# Nanobody design against a plant Alba-like domain protein

The target was a DNA/RNA-binding protein Alba-like domain-containing protein from Viridiplantae.

Target sequence: MSGGDMAAQAGGDAQQQQQQAVGGNRIQVSSSKKPLFFYVNLAKKYMQQHGDVELSALGLAISTVVTIAEILKNNGLAVEKKIRTSTVEIIDETKARPIQKAKIEIVLGKTDKFEELMAANVGDANAGDGEEQT

Starting nanobody, numbered sequentially along the chain: DVQLVESGGGVVQPGGSLRLSCVASGYIYDFEAMGWYRQAPGKEREKVAHIDFFGSTTYADSAKGRFTISRDESKNTVYLQMNSLRPEDTAAYYCRAVSALTLRKYWGQGTLVTVSS

The two are predicted to dock like this:
């Protein structure tokens, strides 16, 4: 209950659940208030559950998607499988014309070290009882 | 840099309770996981309990049903509630945290728990 604001949650889990269920392994990164480590942890969870994770973002949130991908790659957890860029048109009825925004989609897969590295985080049986890493 | 500070250890009678706290300095929410380990004199350090970023917990067999790990996300603090303490629970208890972004592991200095009549 105390984990991650569940008691103070907005209660709109139907939208989060639907988004997760539709994509299964897709994370849509927005300019919302979610911090970088939230997305990093969620991506790890999806890779563990599904093998691959797809990250996507529009506009200013693109830099965050790139940062997430680089963190996971630099930690030895992920490899890039696909990168796609595109331009999308957003219609805002308060404006005289549509707005164009850039979009990125990155698919990351597990490295061959993924399971080993994830097990070390929880102190599961490794050579050395989980105290070897610093 | 991250520092972990444990507190709440002490001397308690068998059957008693203690609550350990571990406060992490630095950015709150930086950790993928936090946990408690213990080391009795002459023995190897062993996992007691673990809680991940999403609140999922695991426990050593020796702790199940008696110990509860919990986290206060707003304070970057992890607790270990220890109930029904036994003399074999006597050990130095260490807090451990794992960075979400770098996978670095951090250890506290330990807090001593002594269970004796």
């Amino acid at each position: 209950m105390s984990g991650g604001d569940m008691a103070a949650q907005a209660g709109g889990d139907a939208q989060q659940q639907q988004q997760q269920a539709v994509g299964g392994n897709r994370i849509q990164v927005s300019s919302s208030k979610k911090p970088l480590f939230f997305y990093v942890n969620l991506a790890k969870k999806y890779m563990q559950q599904h093998g691959d994770v797809e990250l996507s973002a529009l506009g200013l949130a693109i830099s965050t998607v790139v940062t997430i991908a680089e963190i996971l790659k630099n930690n030895g957890l992920a490899v890039e499988k696909k990168i796609r860029t595109s331009t999308v048109e957003i219609i805002d009825e308060t404006k005289a014309r549509p707005i164009q925004k850039a979009k990125i989609e990155i698919v990351l897969g597990k490295t061959d070290k993924f399971e080993e590295l994830m097990a070390a985080n929880v102190g599961d049986a490794n050579a050395g009882d989980g105290e070897e890493q610093t | 840099d991250v520092q972990l500070v444990e507190s709440g250890g002490g001397v308690v009678q068998p059957g008693g309770s203690l609550r350990l706290s571990c406060v992490a300095s630095g950015y709150i929410y930086d950790f993928e996981a936090m946990g408690w380990y213990r080391q009795a004199p002459g023995k190897e350090r062993e996992k007691v309990a673990h809680i991940d970023f999403f609140g999922s917990t695991t426990y050593a067999d020796s702790a199940k049903g008696r110990f509860t790990i919990s986290r206060d996300e707003s304070k970057n603090t992890v607790y270990l509630q220890m109930n029904s303490l036994r003399p074999e629970d006597t050990a130095a208890y260490y807090c451990r945290a794992v960075s979400a972004l770098t996978l670095r592991k951090y250890w506290g200095q330990g807090t001593l728990v002594t269970v004796s009549s």

All structures and binding outcomes described here were computed, not measured.

## CDR1, CDR3 and the target helices

The first variant, L101R in the binder's CDR3, was predicted to weaken binding. L101 had rested against target F37 and V40, with a backbone hydrogen bond to target N75. A charged side chain probably suited that hydrophobic patch poorly, although the variant could not be placed reliably. The starting design remained the parent.

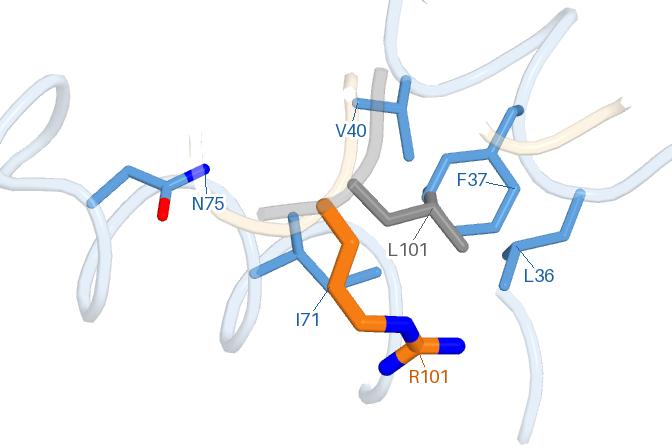
L101R near target F37, V40 and N75, with the old side chain in gray, the new one in orange and target residues in blue. These views use one predicted model apiece and draw its polar contacts as dashes; the discussion ignores those that don't recur across predictions.

Y29T and A33V, both in CDR1, were together predicted to improve binding. T29 kept the tyrosine's contact with target F37. Where A33 had only grazed target N121, the larger valine lay against both N121 and V122. Binder framework residue Y37 gained a hydrogen bond to the target's G123 backbone and contacts with D124 and A125, while binder E32 lost its packing against N121. The wider contact may have helped, but neither mutation was tested alone. This variant became the parent.

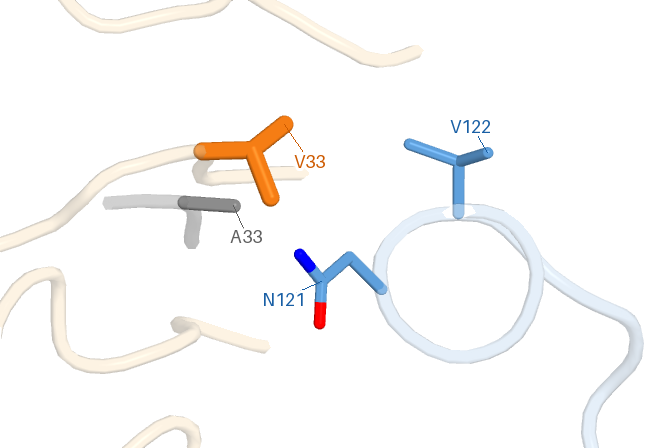
A33V beside target N121 and V122.

Combining D30S in CDR1 with L101T in CDR3 was predicted to be neutral. S30 sat more closely against target F37 than the aspartate had. T101 exchanged target F37 and V40 for I71 and kept the backbone hydrogen bond to N75. The gains and losses may have balanced, and the parent was retained.

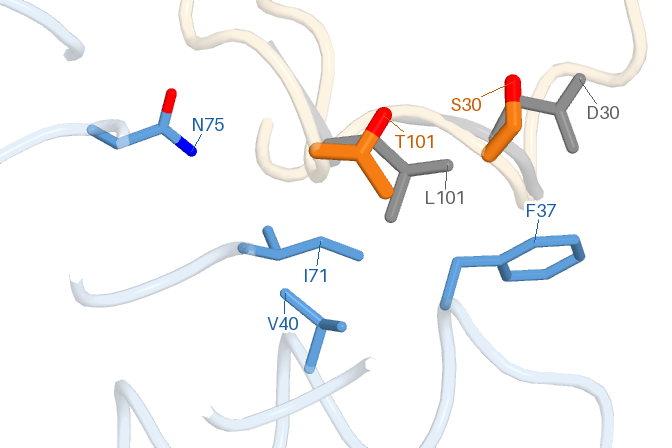
L101T and D30S with target F37, V40, I71 and N75.

The CDR3 pair V98N and L103Y was predicted to impair binding severely. V98 had contacted target N121, and L103 had lain against target N75 and L77. With no dependable structure for the variant, the cost of added polarity at 98 could not be separated from that of added bulk at 103. Both mutations were dropped.

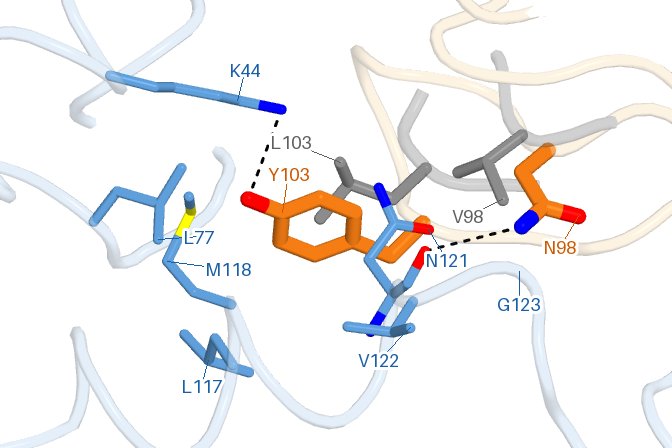
L103Y and V98N among target residues including K44, L77 and N121.

E32D in CDR1 with R96Y in CDR3 was predicted to be highly deleterious and was discarded. E32 had formed a salt bridge with target K44 and a hydrogen bond to N121, while R96 had hydrogen-bonded to the target backbone at A120 and N121. Aspartate has a shorter reach, and tyrosine cannot reproduce arginine's array of hydrogen-bond donors. Either change could have mattered, but the variant's binding mode was unresolved.

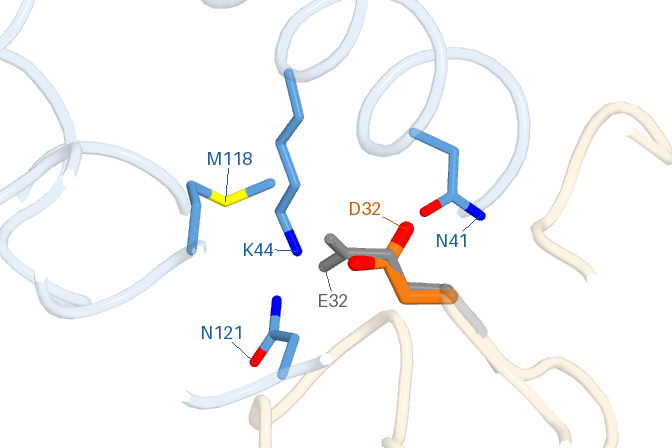
E32D, with the variant laid onto the parent's pose, near target N41, K44 and N121.

## CDR2 and the neighbouring loops

F54L in CDR2 with R104K in CDR3 was predicted to destabilize the complex greatly. F54 had covered target N41, L42 and K45, whereas R104 had made no lasting contact. Loss of the broad aromatic surface was therefore the likelier cause, though no reliable model of the variant confirmed it. The parent stayed unchanged.

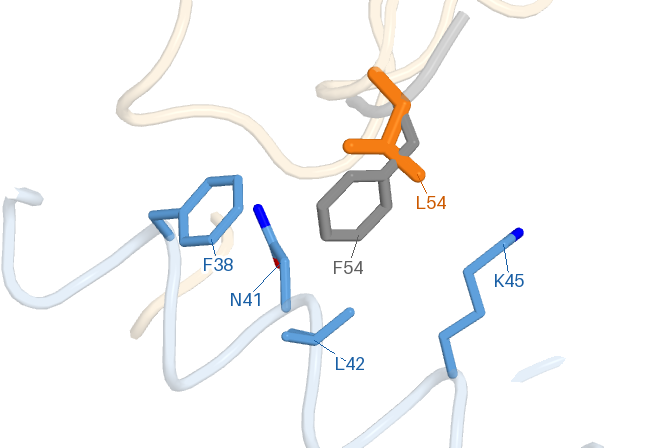
F54L beside target F38, N41, L42 and K45.

V33G in CDR1 and T58S in CDR2 were jointly predicted to strengthen binding. G33 gave up the valine's contacts with target N121 and V122, while S58 brushed V122, which T58 had not steadily reached. Binder Y37 lost its hold on target G123 to A125. In exchange, binder K47 gained contact with G123 and a salt bridge with D124, and binder E32 settled against N121. The smaller side chains may have let this region seat differently. Both mutations entered the parent.

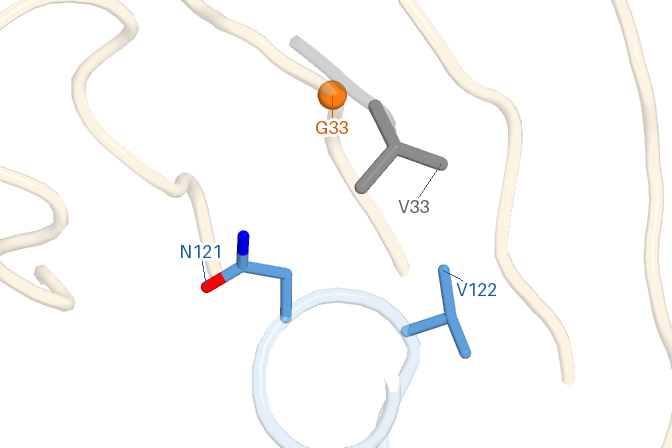
V33G beside target N121 and V122.

D30N in CDR1 with A100F in CDR3 was predicted to be very damaging and was not kept. D30 had leaned on target F37, and the A100 backbone had hydrogen-bonded to target K44. A phenyl ring might have crowded that close approach, but the variant's position was too uncertain to tell.

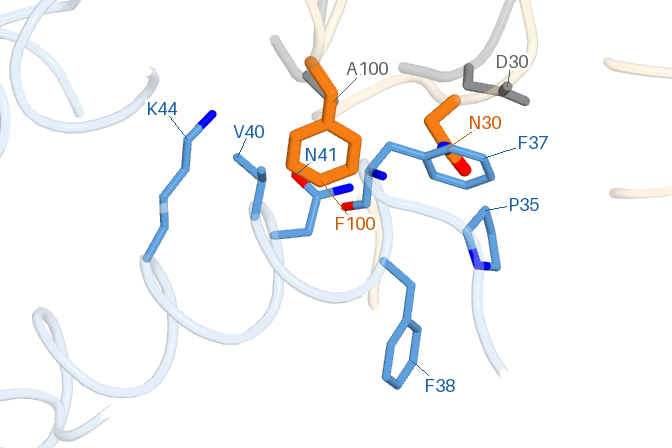
A100F and D30N, laid onto the parent's pose, near target F37, V40, N41 and K44.

Pairing F53Y in CDR2 with T102I in CDR3 was predicted to weaken binding sharply. F53 had nestled against target F37, F38 and N41, while T102 had only skimmed N75. No trustworthy arrangement emerged for the variant. An added hydroxyl may have been costly in that largely aromatic site, although T102I could also have contributed. Neither was retained.

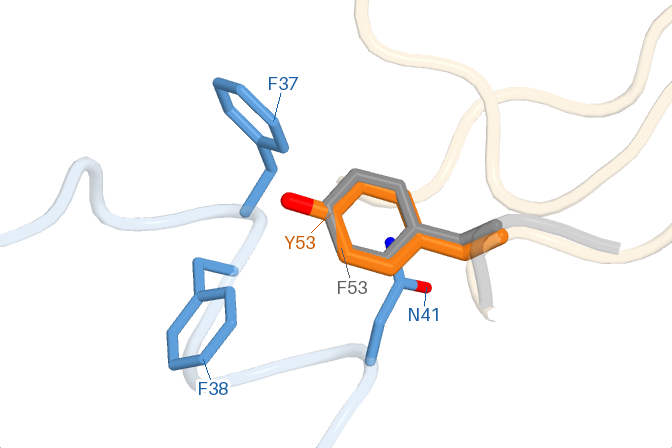
F53Y, with the variant laid onto the parent's pose, beside target F37, F38 and N41.

## The surface around target F37, K44 and N121

E32S in CDR1 with R104H in CDR3 was predicted to be tolerated, without a gain, so the parent stood. Serine lost the salt bridge to target K44 and the hydrogen bond to N121, making only glancing contact with those residues and N41. Binder K105 also lost a hydrogen bond to N121, and position 104 still had no steady partner. The contacts did not explain why this cost so little, but the result suggested that the salt bridge was dispensable.

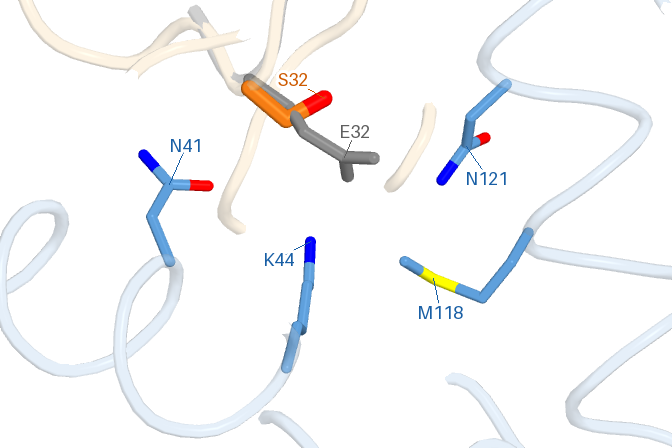
E32S near target N41, K44, M118 and N121.

On its own, F53P in CDR2 was predicted to be strongly deleterious. Proline kept contact with target N41 but lost F37 and F38. The binder shifted, losing the hydrogen bonds from its K47 to the target's V122 backbone and from its K105 to target N121. The phenyl ring appeared to anchor the binder, although proline's backbone constraint may have added to the harm. F53 stayed.

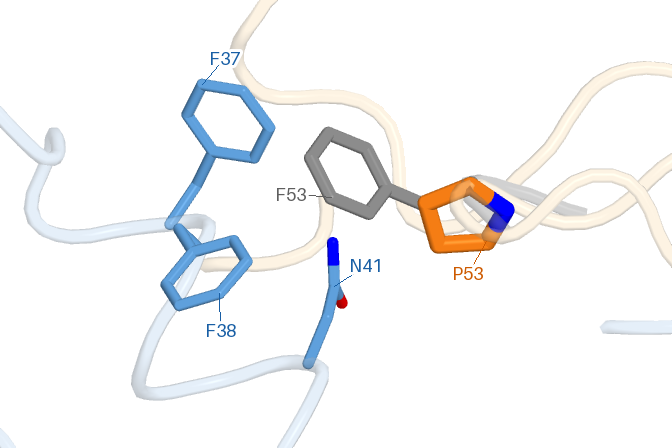
F53P beside target F37, F38 and N41.

F53W with Y106D in CDR3 was predicted to impair binding markedly and was set aside. Despite its size, tryptophan contacted only target F37, losing F38 and N41. Position 106 had no stable target contact before or after, but neighbouring binder K105 lost its hydrogen bond to N121. Aromatic character alone seemed insufficient at 53, though an effect of Y106D could not be excluded.

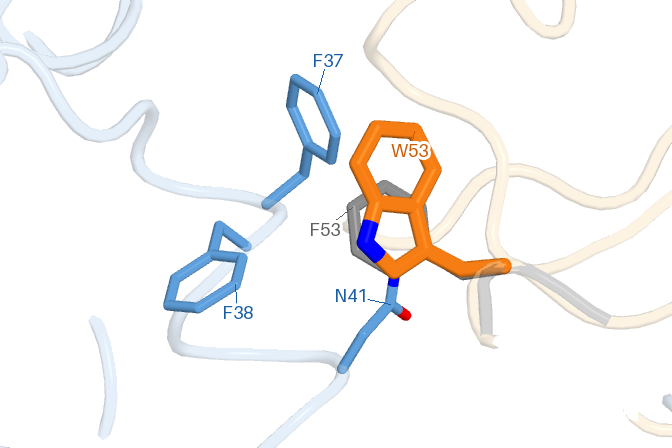
F53W, with the parent laid onto the variant's pose, near target F37, F38 and N41.

Together, E32Y in CDR1 and L101I in CDR3 were predicted to destabilize the complex severely. Y32 replaced the glutamate's salt bridge and hydrogen bond with packing against target K44, M118, N121 and V122. I101 kept the leucine's contacts with target L36, F37, V40 and N75 and added I71. Binder Y37 gained contact with target G123, while binder K105 lost its bond to N121. Since the serine variant had tolerated similar polar losses, bulk at 32 or branching at 101 was a more plausible cause. The parent was kept.

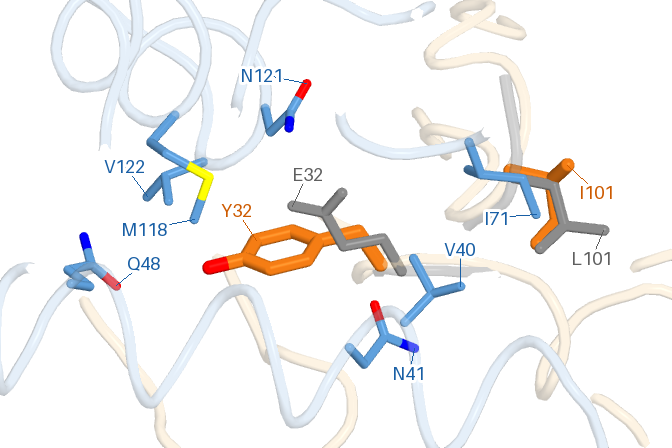
L101I and E32Y among target residues including V40, I71, M118, N121 and V122.

## CDR3 beside target K44

The single CDR3 mutation L103N was predicted to be beneficial. Leucine had lain against target N75 and L77, whereas asparagine hydrogen-bonded to target K44 and N121 and rested against the latter. Binder K105 also gained packing against N121. An amide can both accept and donate hydrogen bonds, which probably suited it to bridging these polar residues. This variant became the parent.

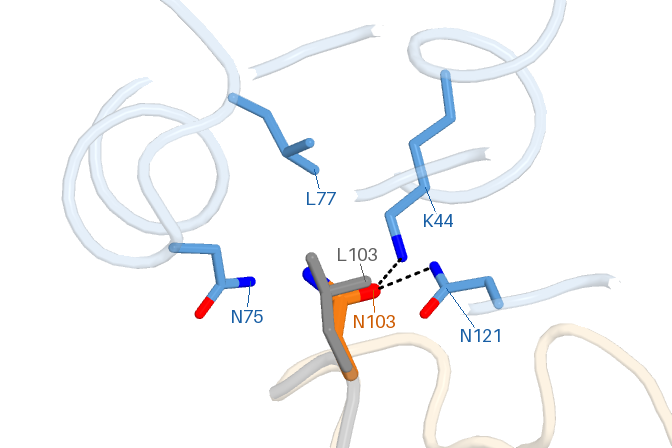
L103N with target K44, N75, L77 and N121.

D30N and A100F, tried again on this parent, were predicted to weaken binding greatly and were again dropped. D30 had still touched target F37, and the A100 backbone had still bonded to target K44. The variant could not be placed with any certainty, so N103 evidently did not rescue the pair.

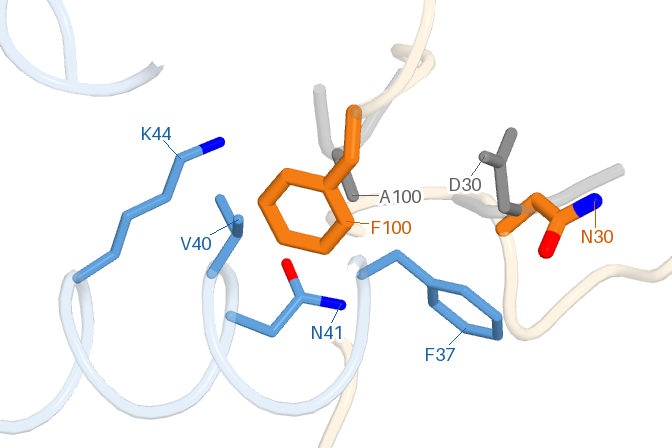
A100F and D30N, laid onto the parent's pose, beside target F37, V40, N41 and K44.

F54V in CDR2 with A100R in CDR3 was predicted to be highly damaging and was not carried forward. Valine offered less surface than F54 had presented to target N41, L42 and K45. Arginine brought bulk and positive charge to a position whose backbone had bonded to target K44. Both explanations remained tentative without a reliable structure.

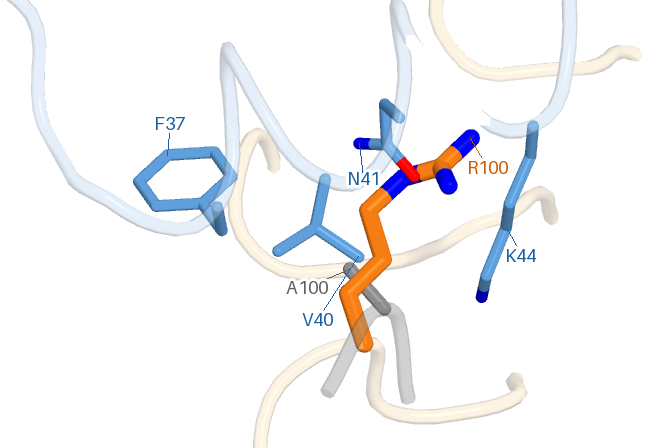
A100R, with the variant laid onto the parent's pose, near target F37, V40, N41 and K44.

## The interface as a whole

The best design carried Y29T, A33G (by way of valine), T58S and L103N. It was predicted to bind far better than the starting nanobody, and its interface was modelled with confidence.

Final sequence: DVQLVESGGGVVQPGGSLRLSCVASGYITDFEGMGWYRQAPGKEREKVAHIDFFGSTSYADSAKGRFTISRDESKNTVYLQMNSLRPEDTAAYYCRAVSALTNRKYWGQGTLVTVSS

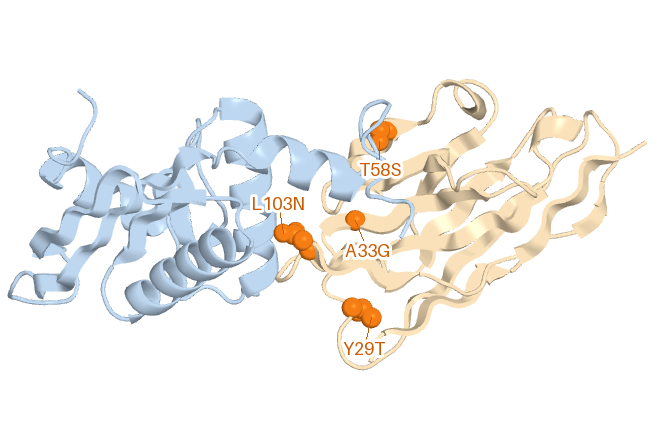
The whole final complex, with the target in pale blue, the binder in pale orange and side chains that differ from the start as orange spheres.

On the target surface from L36 to K45, the predictions favored phenylalanine at binder positions 53 and 54 and an uncharged residue at 101, where leucine was kept and threonine was tolerated alongside D30S. Around target K44 and A120 to D124, they favored polar partners: binder N103 bridging K44 and N121, R96 bonding to the target backbone, K105 bonding to N121 and K47 pairing with D124. Binder H50 and V98 supplied nearby packing. Glycine at 33 and serine at 58 were favored as a pair, and position 32 accepted glutamate or serine.

The clearest changes to avoid were proline at 53 and arginine at 101, each tested alone. Paired mutations argued less directly against other aromatics at 53, smaller aliphatic residues at 54, bulk at 32 or 100, and replacing R96 or V98. Overall, the predictions favored closely fitting hydrophobic side chains beside well-placed hydrogen bonds over simply adding contacts.